The target was a CoA-binding domain-containing protein from Erysipelotrichales.

Target sequence: MNAKDILTNYQNFAVIGVTNNHDKFGYKIFQRLKQLNKTVFGISPIYKDIDGITTYSSLSEVNKKIDVAVFVVNPKFGIEYAKECQKLEINHIWLQPGTYDDNLISLIKDTNINYYPNCILVESQDI

Starting minibinder sequence: SEEERREREIRRIARAVKKVAGGRSREVEVEYLKAVLANRLGLPPEEARRLAKETYDRYLKRR

In silico complex, binder last:
């Protein structure tokens, strides 16, 4: 599975776990995908915007096509987001380091969703 | 040699992870190394974790 294929072939990304803390990976990933000219939706139950860009409290509130959901949250929270992905027919989940455990992976494997444990920041450094 | 090629790839991965996650805790840096090493070298999770700890100690611990 090639990370560049995901970053090359898809346009619409949701980042789950966005934050206004510029030192956190949720912020860095949101900004990197924008730098790659992607359509990026930030998902946070707490933050209403990131750098003036409106965020959403859930994936379902986006009301637009999402090709890839990027998980930047503790696996405990990832369970419910993975269920939402299935309901919304989001077919690709990108799992940042530390965002998955056996329970989350087992849940995703019971669906038709493709998942990718990797780091966007590392795999896009050459872009 | 094969050993030299493998070490060059590990070093290349270590540099890439250091640019992204350097200056964080050992736990974070090892998790990032594990994910990238597993993917690029095709390693099972336990081998990737062991190699990630060795790689951290060799290349990241004291920038």
């Amino acid at each position: 599975m090639n990370a560049k294929d995901i970053l090359t072939n898809y346009q619409n990304f949701a980042v789950i776990g966005v934050t206004n803390n510029h030192d956190k990976f949720g912020y860095k990933i949101f900004q990197r995908l924008k730098q790659l000219n992607k359509t990026v939706f930030g998902i946070s139950p707490i933050y209403k915007d990131i750098d003036g860009i409106t965020t959403y409290s859930s994936l379902s509130e986006v009301n637009k096509k999402i090709d890839v959901a990027v998980f930047v949250v503790n696996p405990k929270f990832g369970i419910e987001y993975a269920k939402e992905c299935q309901k919304l027919e989001i077919n690709h989940i990108w799992l940042q380091p530390g965002t998955y455990d056996d329970n989350l992976i087992s849940l995703i494997k019971d669906t038709n969703i493709n998942y990718y444990p990797n780091c966007i920041l590392v795999e896009s450094q050459d872009i | 040699s094969e050993e030299e090629r493998r070490e060059r790839e590990i070093r290349r991965i270590a540099r890439a992870v250091k640019k992204v996650a350097g200056g964080r805790s050992r736990e974070v840096e090892v998790e990032y190394l594990k994910a990238v090493l597993a993917n690029r070298l095709g390693l099972p999770p336990e081998e990737a974790r062991r190699l990630a700890k060795e790689t951290y100690d060799r290349y990241l611990k004291r920038r």

Every structure and binding outcome described here is a prediction, with no laboratory measurement behind it.

The first candidate made three changes to the binder: V20K, V28I and E31Q. Val20, in helix 1, had rested against the target's Leu121 and Val122, while in helix 2 Val28 had grazed target Phe25, and Glu31 target Pro97 and Gly98. The combination was predicted to be severely damaging, and no reliable binding pose emerged. Pushing a charged lysine onto two hydrophobic side chains seemed the likeliest cause, although that change was never tried alone.

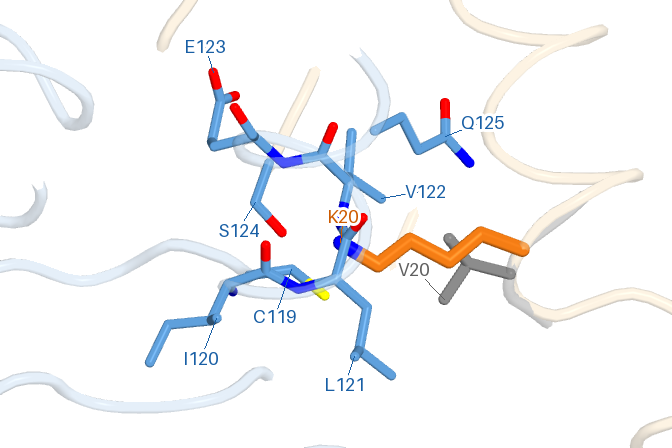
V20K overlaid on the earlier pose, with the old side chain in gray, the new one in orange and target residues, including Leu121 and Val122, in blue. Only one of the repeated predictions is pictured each time, with dashes for its possible hydrogen bonds; only those that persist from model to model count as bonds in the text.

Again from the starting design came A16M, A21F and A35T. The binder's Ala16 had made a backbone hydrogen bond to target Gln125, Ala21 had brushed target Phe25, and Ala35 had sat against target Pro97. This candidate was predicted to bind much more weakly and could not be placed with confidence. All three side chains had grown, so crowding was plausible, but the blame could not be divided among them.

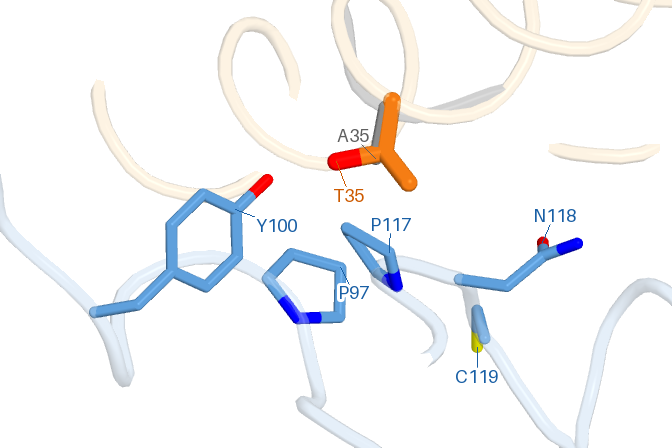
A35T overlaid on the earlier pose, near target Pro97, Pro117 and Asn118.

A35K altered only the helix 2 alanine that lay against target Pro97. It was predicted to be highly damaging, leaving no trustworthy model of the complex. Lysine was probably too long for this site, and a proline ring offers nothing to compensate a partly buried charge.

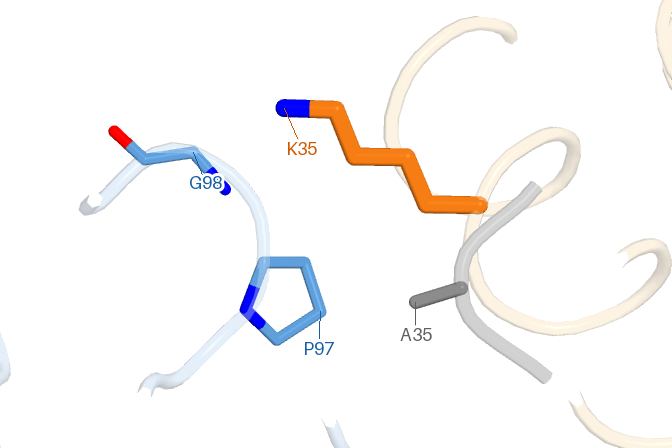
A35K beside target Pro97 and Gly98.

The next candidate combined A16P, V36M and R40Q. In the binder, Ala16 had supplied the backbone hydrogen bond to target Gln125, Val36 had touched target Val122, and Arg40 had formed a salt bridge with target Glu123. Predicted binding was far weaker than for the start, and the pose became uncertain. Any of the three might have contributed: proline disrupts helices, methionine needs more room than valine, and glutamine cannot form an ion pair.

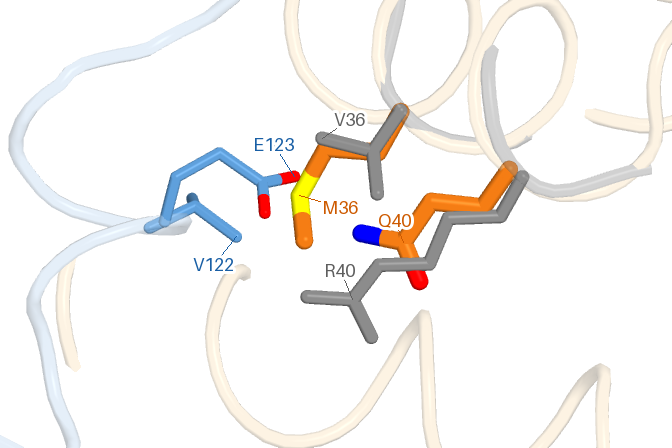
V36M and R40Q overlaid on the earlier pose, with target Val122 and Glu123.

A16G, V28T and N39L followed. Binder Ala16 had bonded to target Gln125, Val28 had just reached target Phe25, and Asn39, in helix 2, had both leaned on and hydrogen-bonded to target Asn118. Together they were predicted to be very damaging, with no dependable pose to inspect. Glycine may have loosened helix 1, or leucine may have fitted poorly beside a polar target residue. The starting design remained the best design so far.

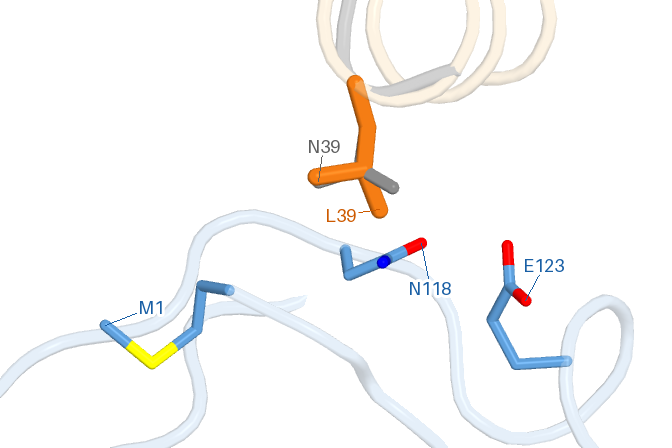
N39L overlaid on the earlier pose, near target Met1, Asn118 and Glu123.

With A35V, the binder alanine facing target Pro97 gained two methyl groups. This candidate was predicted to bind much more tightly. Val35 kept the contact with target Pro97 and also reached target Pro117 and Asn118, while binder Asn39 moved its hydrogen bond from Asn118 to the backbone of Pro117. A compact hydrophobic branch apparently filled space between the two prolines that alanine had left empty. A35V was carried forward.

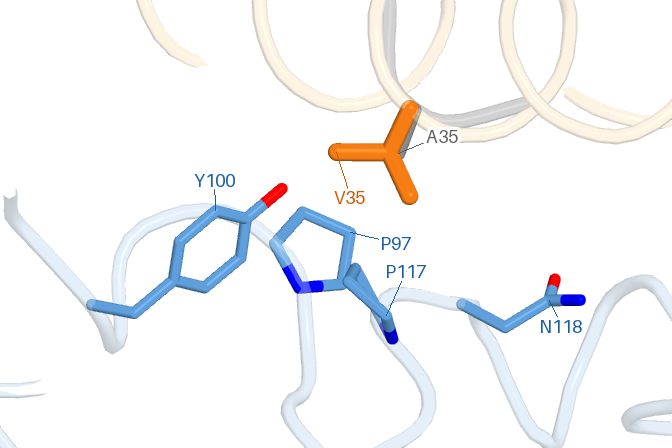
A35V among target Pro97, Tyr100, Pro117 and Asn118.

On that background, R24I changed the loop between binder helices 1 and 2. Arg24 had hydrogen-bonded to the backbone of target Asp23 and lain against target Phe25, though it also sat near the positive charge of target Lys28. The change was predicted to be damaging. Isoleucine retained the Phe25 contact but lost the hydrogen bond, which suggested that the bond was worth more than any relief from charge repulsion.

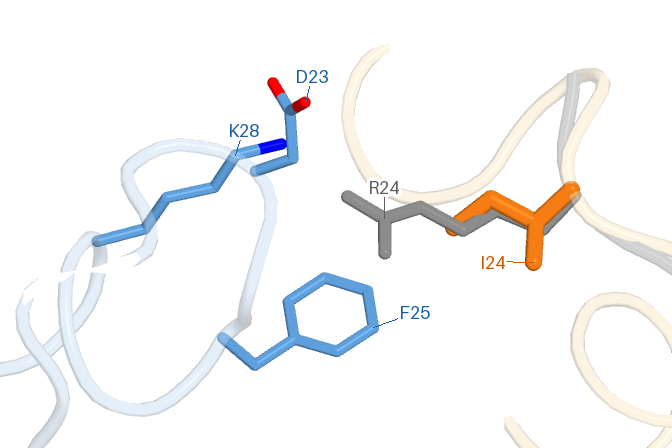
R24I with target Asp23, Phe25 and Lys28.

R24G replaced the same arginine, the partner of target Asp23 and Phe25, with glycine. Compared with the best design so far, it was predicted to bind far more weakly. Gly24 made no persistent contact with the target. That glycine fared worse than isoleucine pointed to a separate value in covering the Phe25 ring, although a floppier loop could have added to the cost.

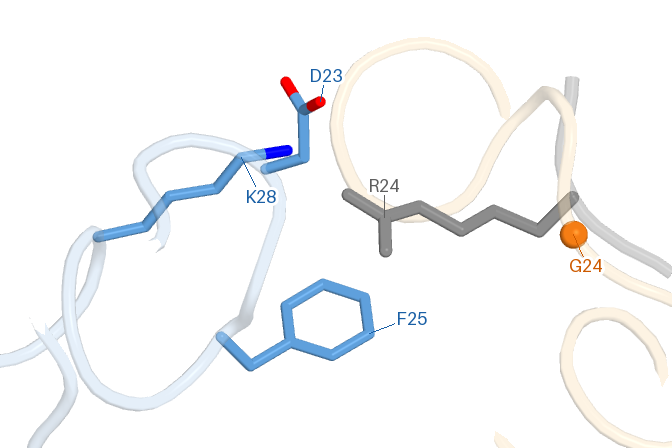
R24G with target Asp23, Phe25 and Lys28.

V35Y put an aromatic ring where the binder's valine had met target Pro97, Pro117 and Asn118. It was predicted to be severely damaging, and the binder no longer had a convincing position on the target. The space that accommodated valine was presumably much too small for tyrosine.

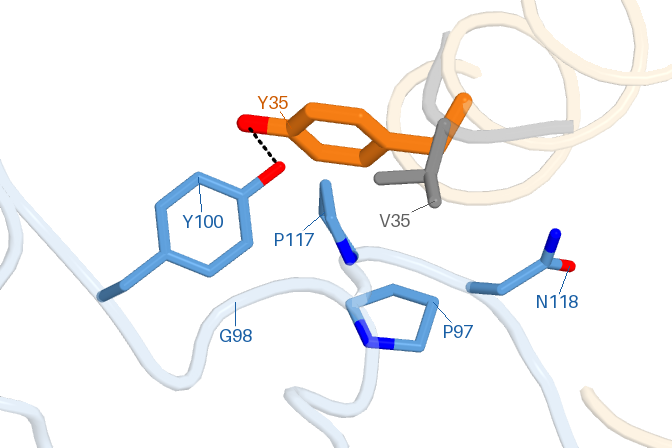
V35Y near target Pro97, Tyr100, Pro117 and Asn118.

Three helix 2 changes then came together: V35I, V36A and R40E. Val35 had nestled among target Pro97, Pro117 and Asn118, Val36 had met target Val122, and Arg40 had paired with target Glu123. Much weaker binding was predicted, without a reliable pose. Glutamate would have turned an attraction to Glu123 into a repulsion, and alanine would have covered less of Val122, so the result said little about isoleucine itself.

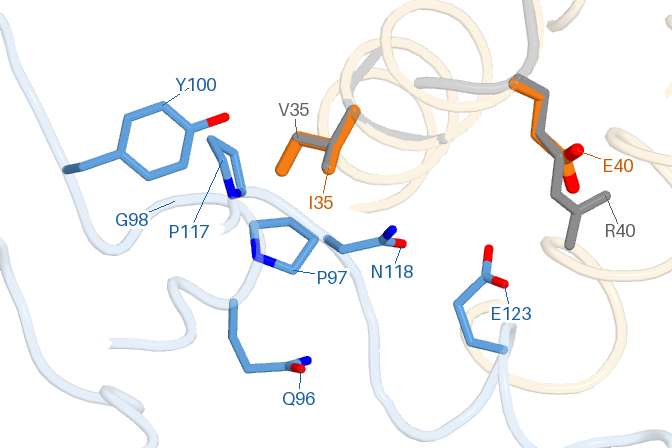
V35I and R40E overlaid on the earlier pose, with target Pro97, Pro117, Asn118 and Glu123.

Another helix 2 candidate carried V28T, E29Q and Y32H. Val28 had skimmed target Phe25, Glu29 had made no lasting target contact, and Tyr32 had lain against target Phe25, Pro97 and Cys119. The set was predicted to be advantageous. Thr28 now sat more fully against Phe25, His32 kept all three of the tyrosine's partners, and Gln29 stayed out of contact. The smaller ring may have let the helix settle closer, but no single change could be credited. All three joined A35V in the best design so far.

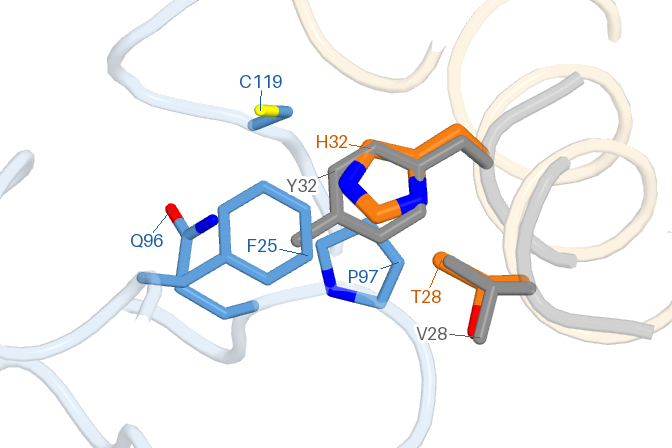
Y32H and V28T with target Phe25, Gln96, Pro97 and Cys119.

E31Q, now on its own, neutralized a binder glutamate that by this stage rested on target Pro97 and Gly98. It was predicted to be tolerated, with binding essentially unchanged. Glutamine touched those two residues only lightly, so neither the charge nor the closeness of this contact appeared essential. Glu31 was retained.

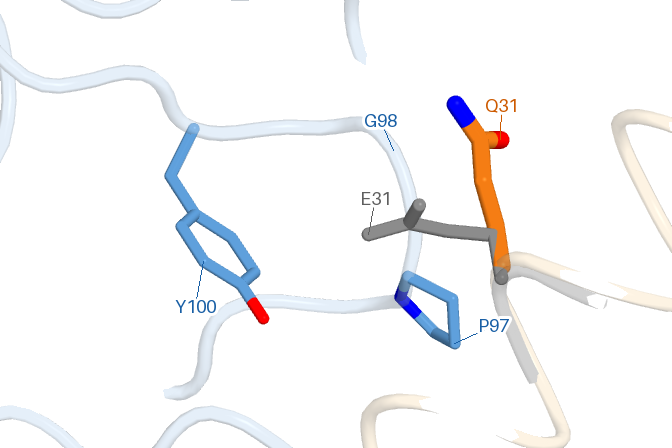
E31Q beside target Pro97, Gly98 and Tyr100.

E3R reversed a charge near the start of binder helix 1, where Glu3 had no regular partner on the target. The predicted effect was neutral, and the change was not kept. Arginine found no partner either, as expected so far from the interface.

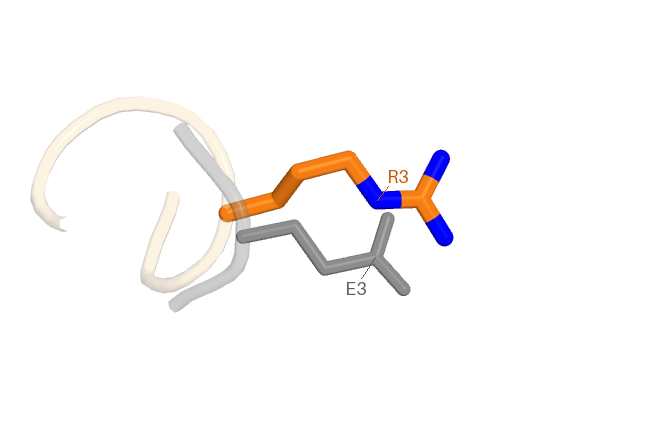
E3R, with no target residue close enough to be drawn.

E31F exchanged the binder glutamate lying on target Pro97 and Gly98 for phenylalanine. This candidate was predicted to bind much more weakly than the best design so far. Phe31 met the same two residues, so the contacts did not explain the loss. Since glutamine had been tolerated, the position perhaps preferred a flexible polar side chain to a rigid hydrophobic ring.

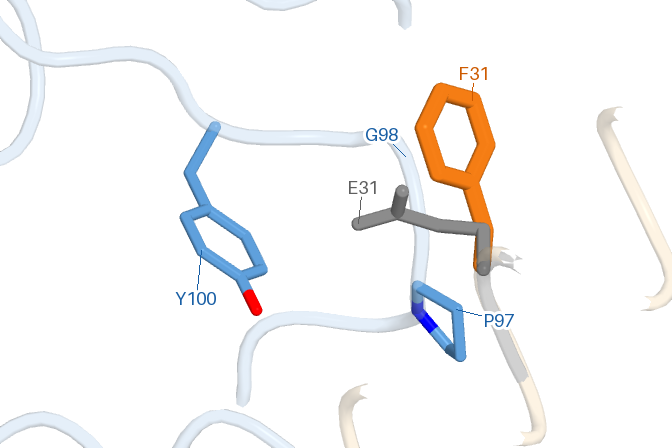
E31F beside target Pro97, Gly98 and Tyr100.

V35N introduced a polar side chain of similar size in place of the binder valine that touched target Pro97, Pro117 and Asn118. The change was predicted to be strongly damaging. Asn35 still met both prolines and even hydrogen-bonded to target Tyr100, but its Asn118 contact disappeared, as did the bond from binder Asn39 to the backbone of target Pro117. One new hydrogen bond probably could not repay the cost of stripping water from an amide in a largely nonpolar site.

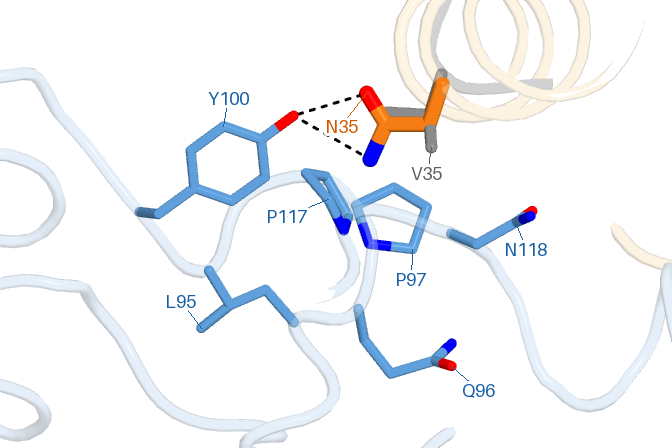
V35N among target Pro97, Tyr100, Pro117 and Asn118.

In binder helix 1, R12K swapped one basic residue for another where the arginine had not consistently touched the target. It was predicted to be tolerated, with no real gain or loss. Lysine likewise stayed clear of the target and preserved the charge, which probably explained the indifference. Arg12 stayed.

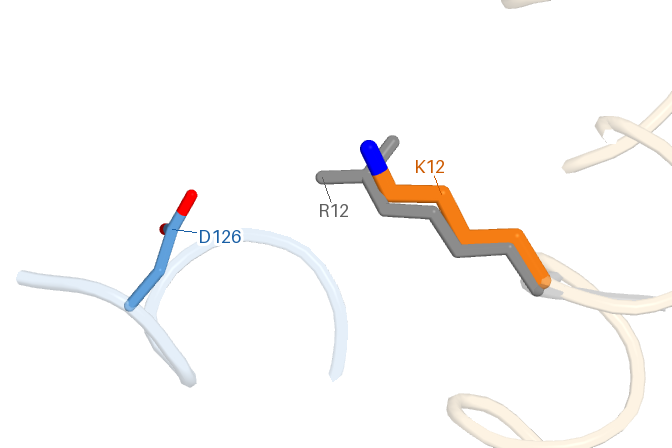
R12K near target Asp126.

N39A shortened the helix 2 asparagine that had hydrogen-bonded to the backbone of target Pro117. The candidate was predicted to bind more tightly. Ala39 only grazed target Pro117 and Asn118, but binder Val35, one helical turn away, gained a contact with target Tyr100. Removing the amide may have let the valine seat better, and alanine's preference for helices could also have helped offset the lost bond. N39A was carried forward.

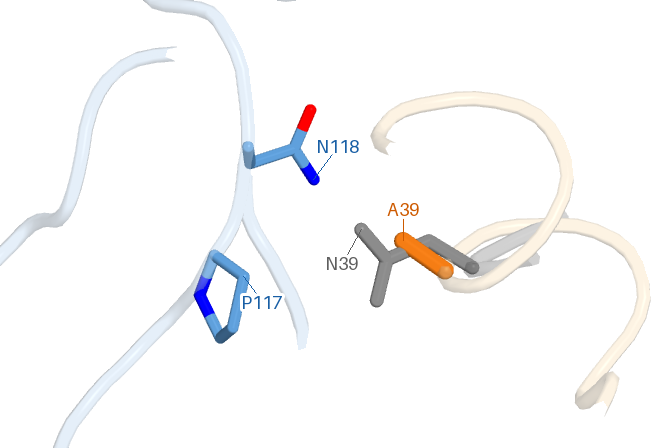
N39A with target Pro117 and Asn118.

R62P placed a proline in the binder's C-terminal tail, where Arg62 had made no stable target contact. Predicted binding stayed about the same, and the change was not adopted. Pro62 also lay away from the target, and its backbone restriction presumably mattered little so near the chain's end.

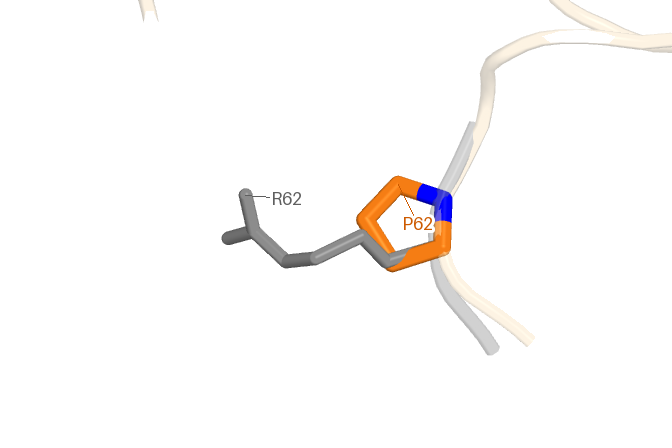
R62P, with no target residue near enough to be shown.

The best design overall carried V28T, E29Q, Y32H, A35V and N39A. It was predicted to bind much more tightly than the start, and its interface was modelled with confidence.

Final sequence: SEEERREREIRRIARAVKKVAGGRSRETQVEHLKVVLAARLGLPPEEARRLAKETYDRYLKRR

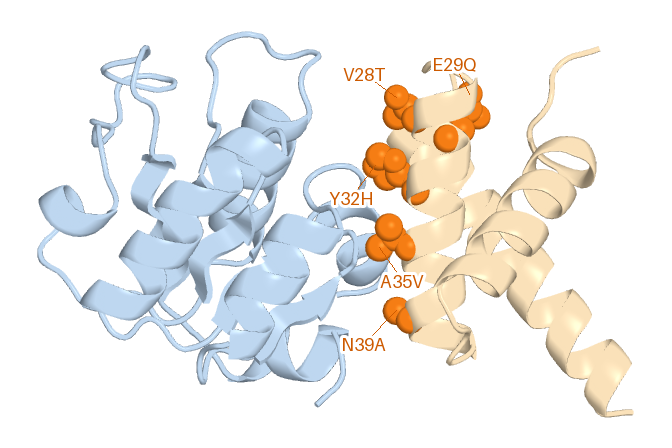
The whole final complex, with the target in pale blue, the binder in pale orange and the side chains that differ from the start as orange spheres.

Taken together, the predictions favored a compact hydrophobic side chain at binder position 35, facing target Pro97, Tyr100, Pro117 and Asn118. Valine suited it far better than alanine, while lysine, tyrosine and asparagine were the choices to avoid. Beside it, alanine at binder position 39 was preferred to a hydrogen-bonding asparagine. Around target Phe25, the favored binder had Arg24, which also bonded to the backbone of target Asp23, along with Thr28 and His32, whose benefit was seen only jointly with Gln29. Binder position 31 accepted glutamate or glutamine but not phenylalanine.

Along the target helix bearing Leu121 to Gln125, the favored binder kept hydrophobic Val20 and Val36 against target Val122, Arg40 paired with target Glu123, and Ala16 and Lys19 next to target Gln125. Binder positions 16, 20, 36 and 40 were altered only in combinations, all predicted to be very damaging, so their individual needs remained uncertain. Changes at the noncontacting binder positions 3, 12 and 62 made little difference. Above all, the predictions favored a snug nonpolar fit between the target's two prolines, with both interface arginines retained and no extra bulk or charge forced onto the hydrophobic patches.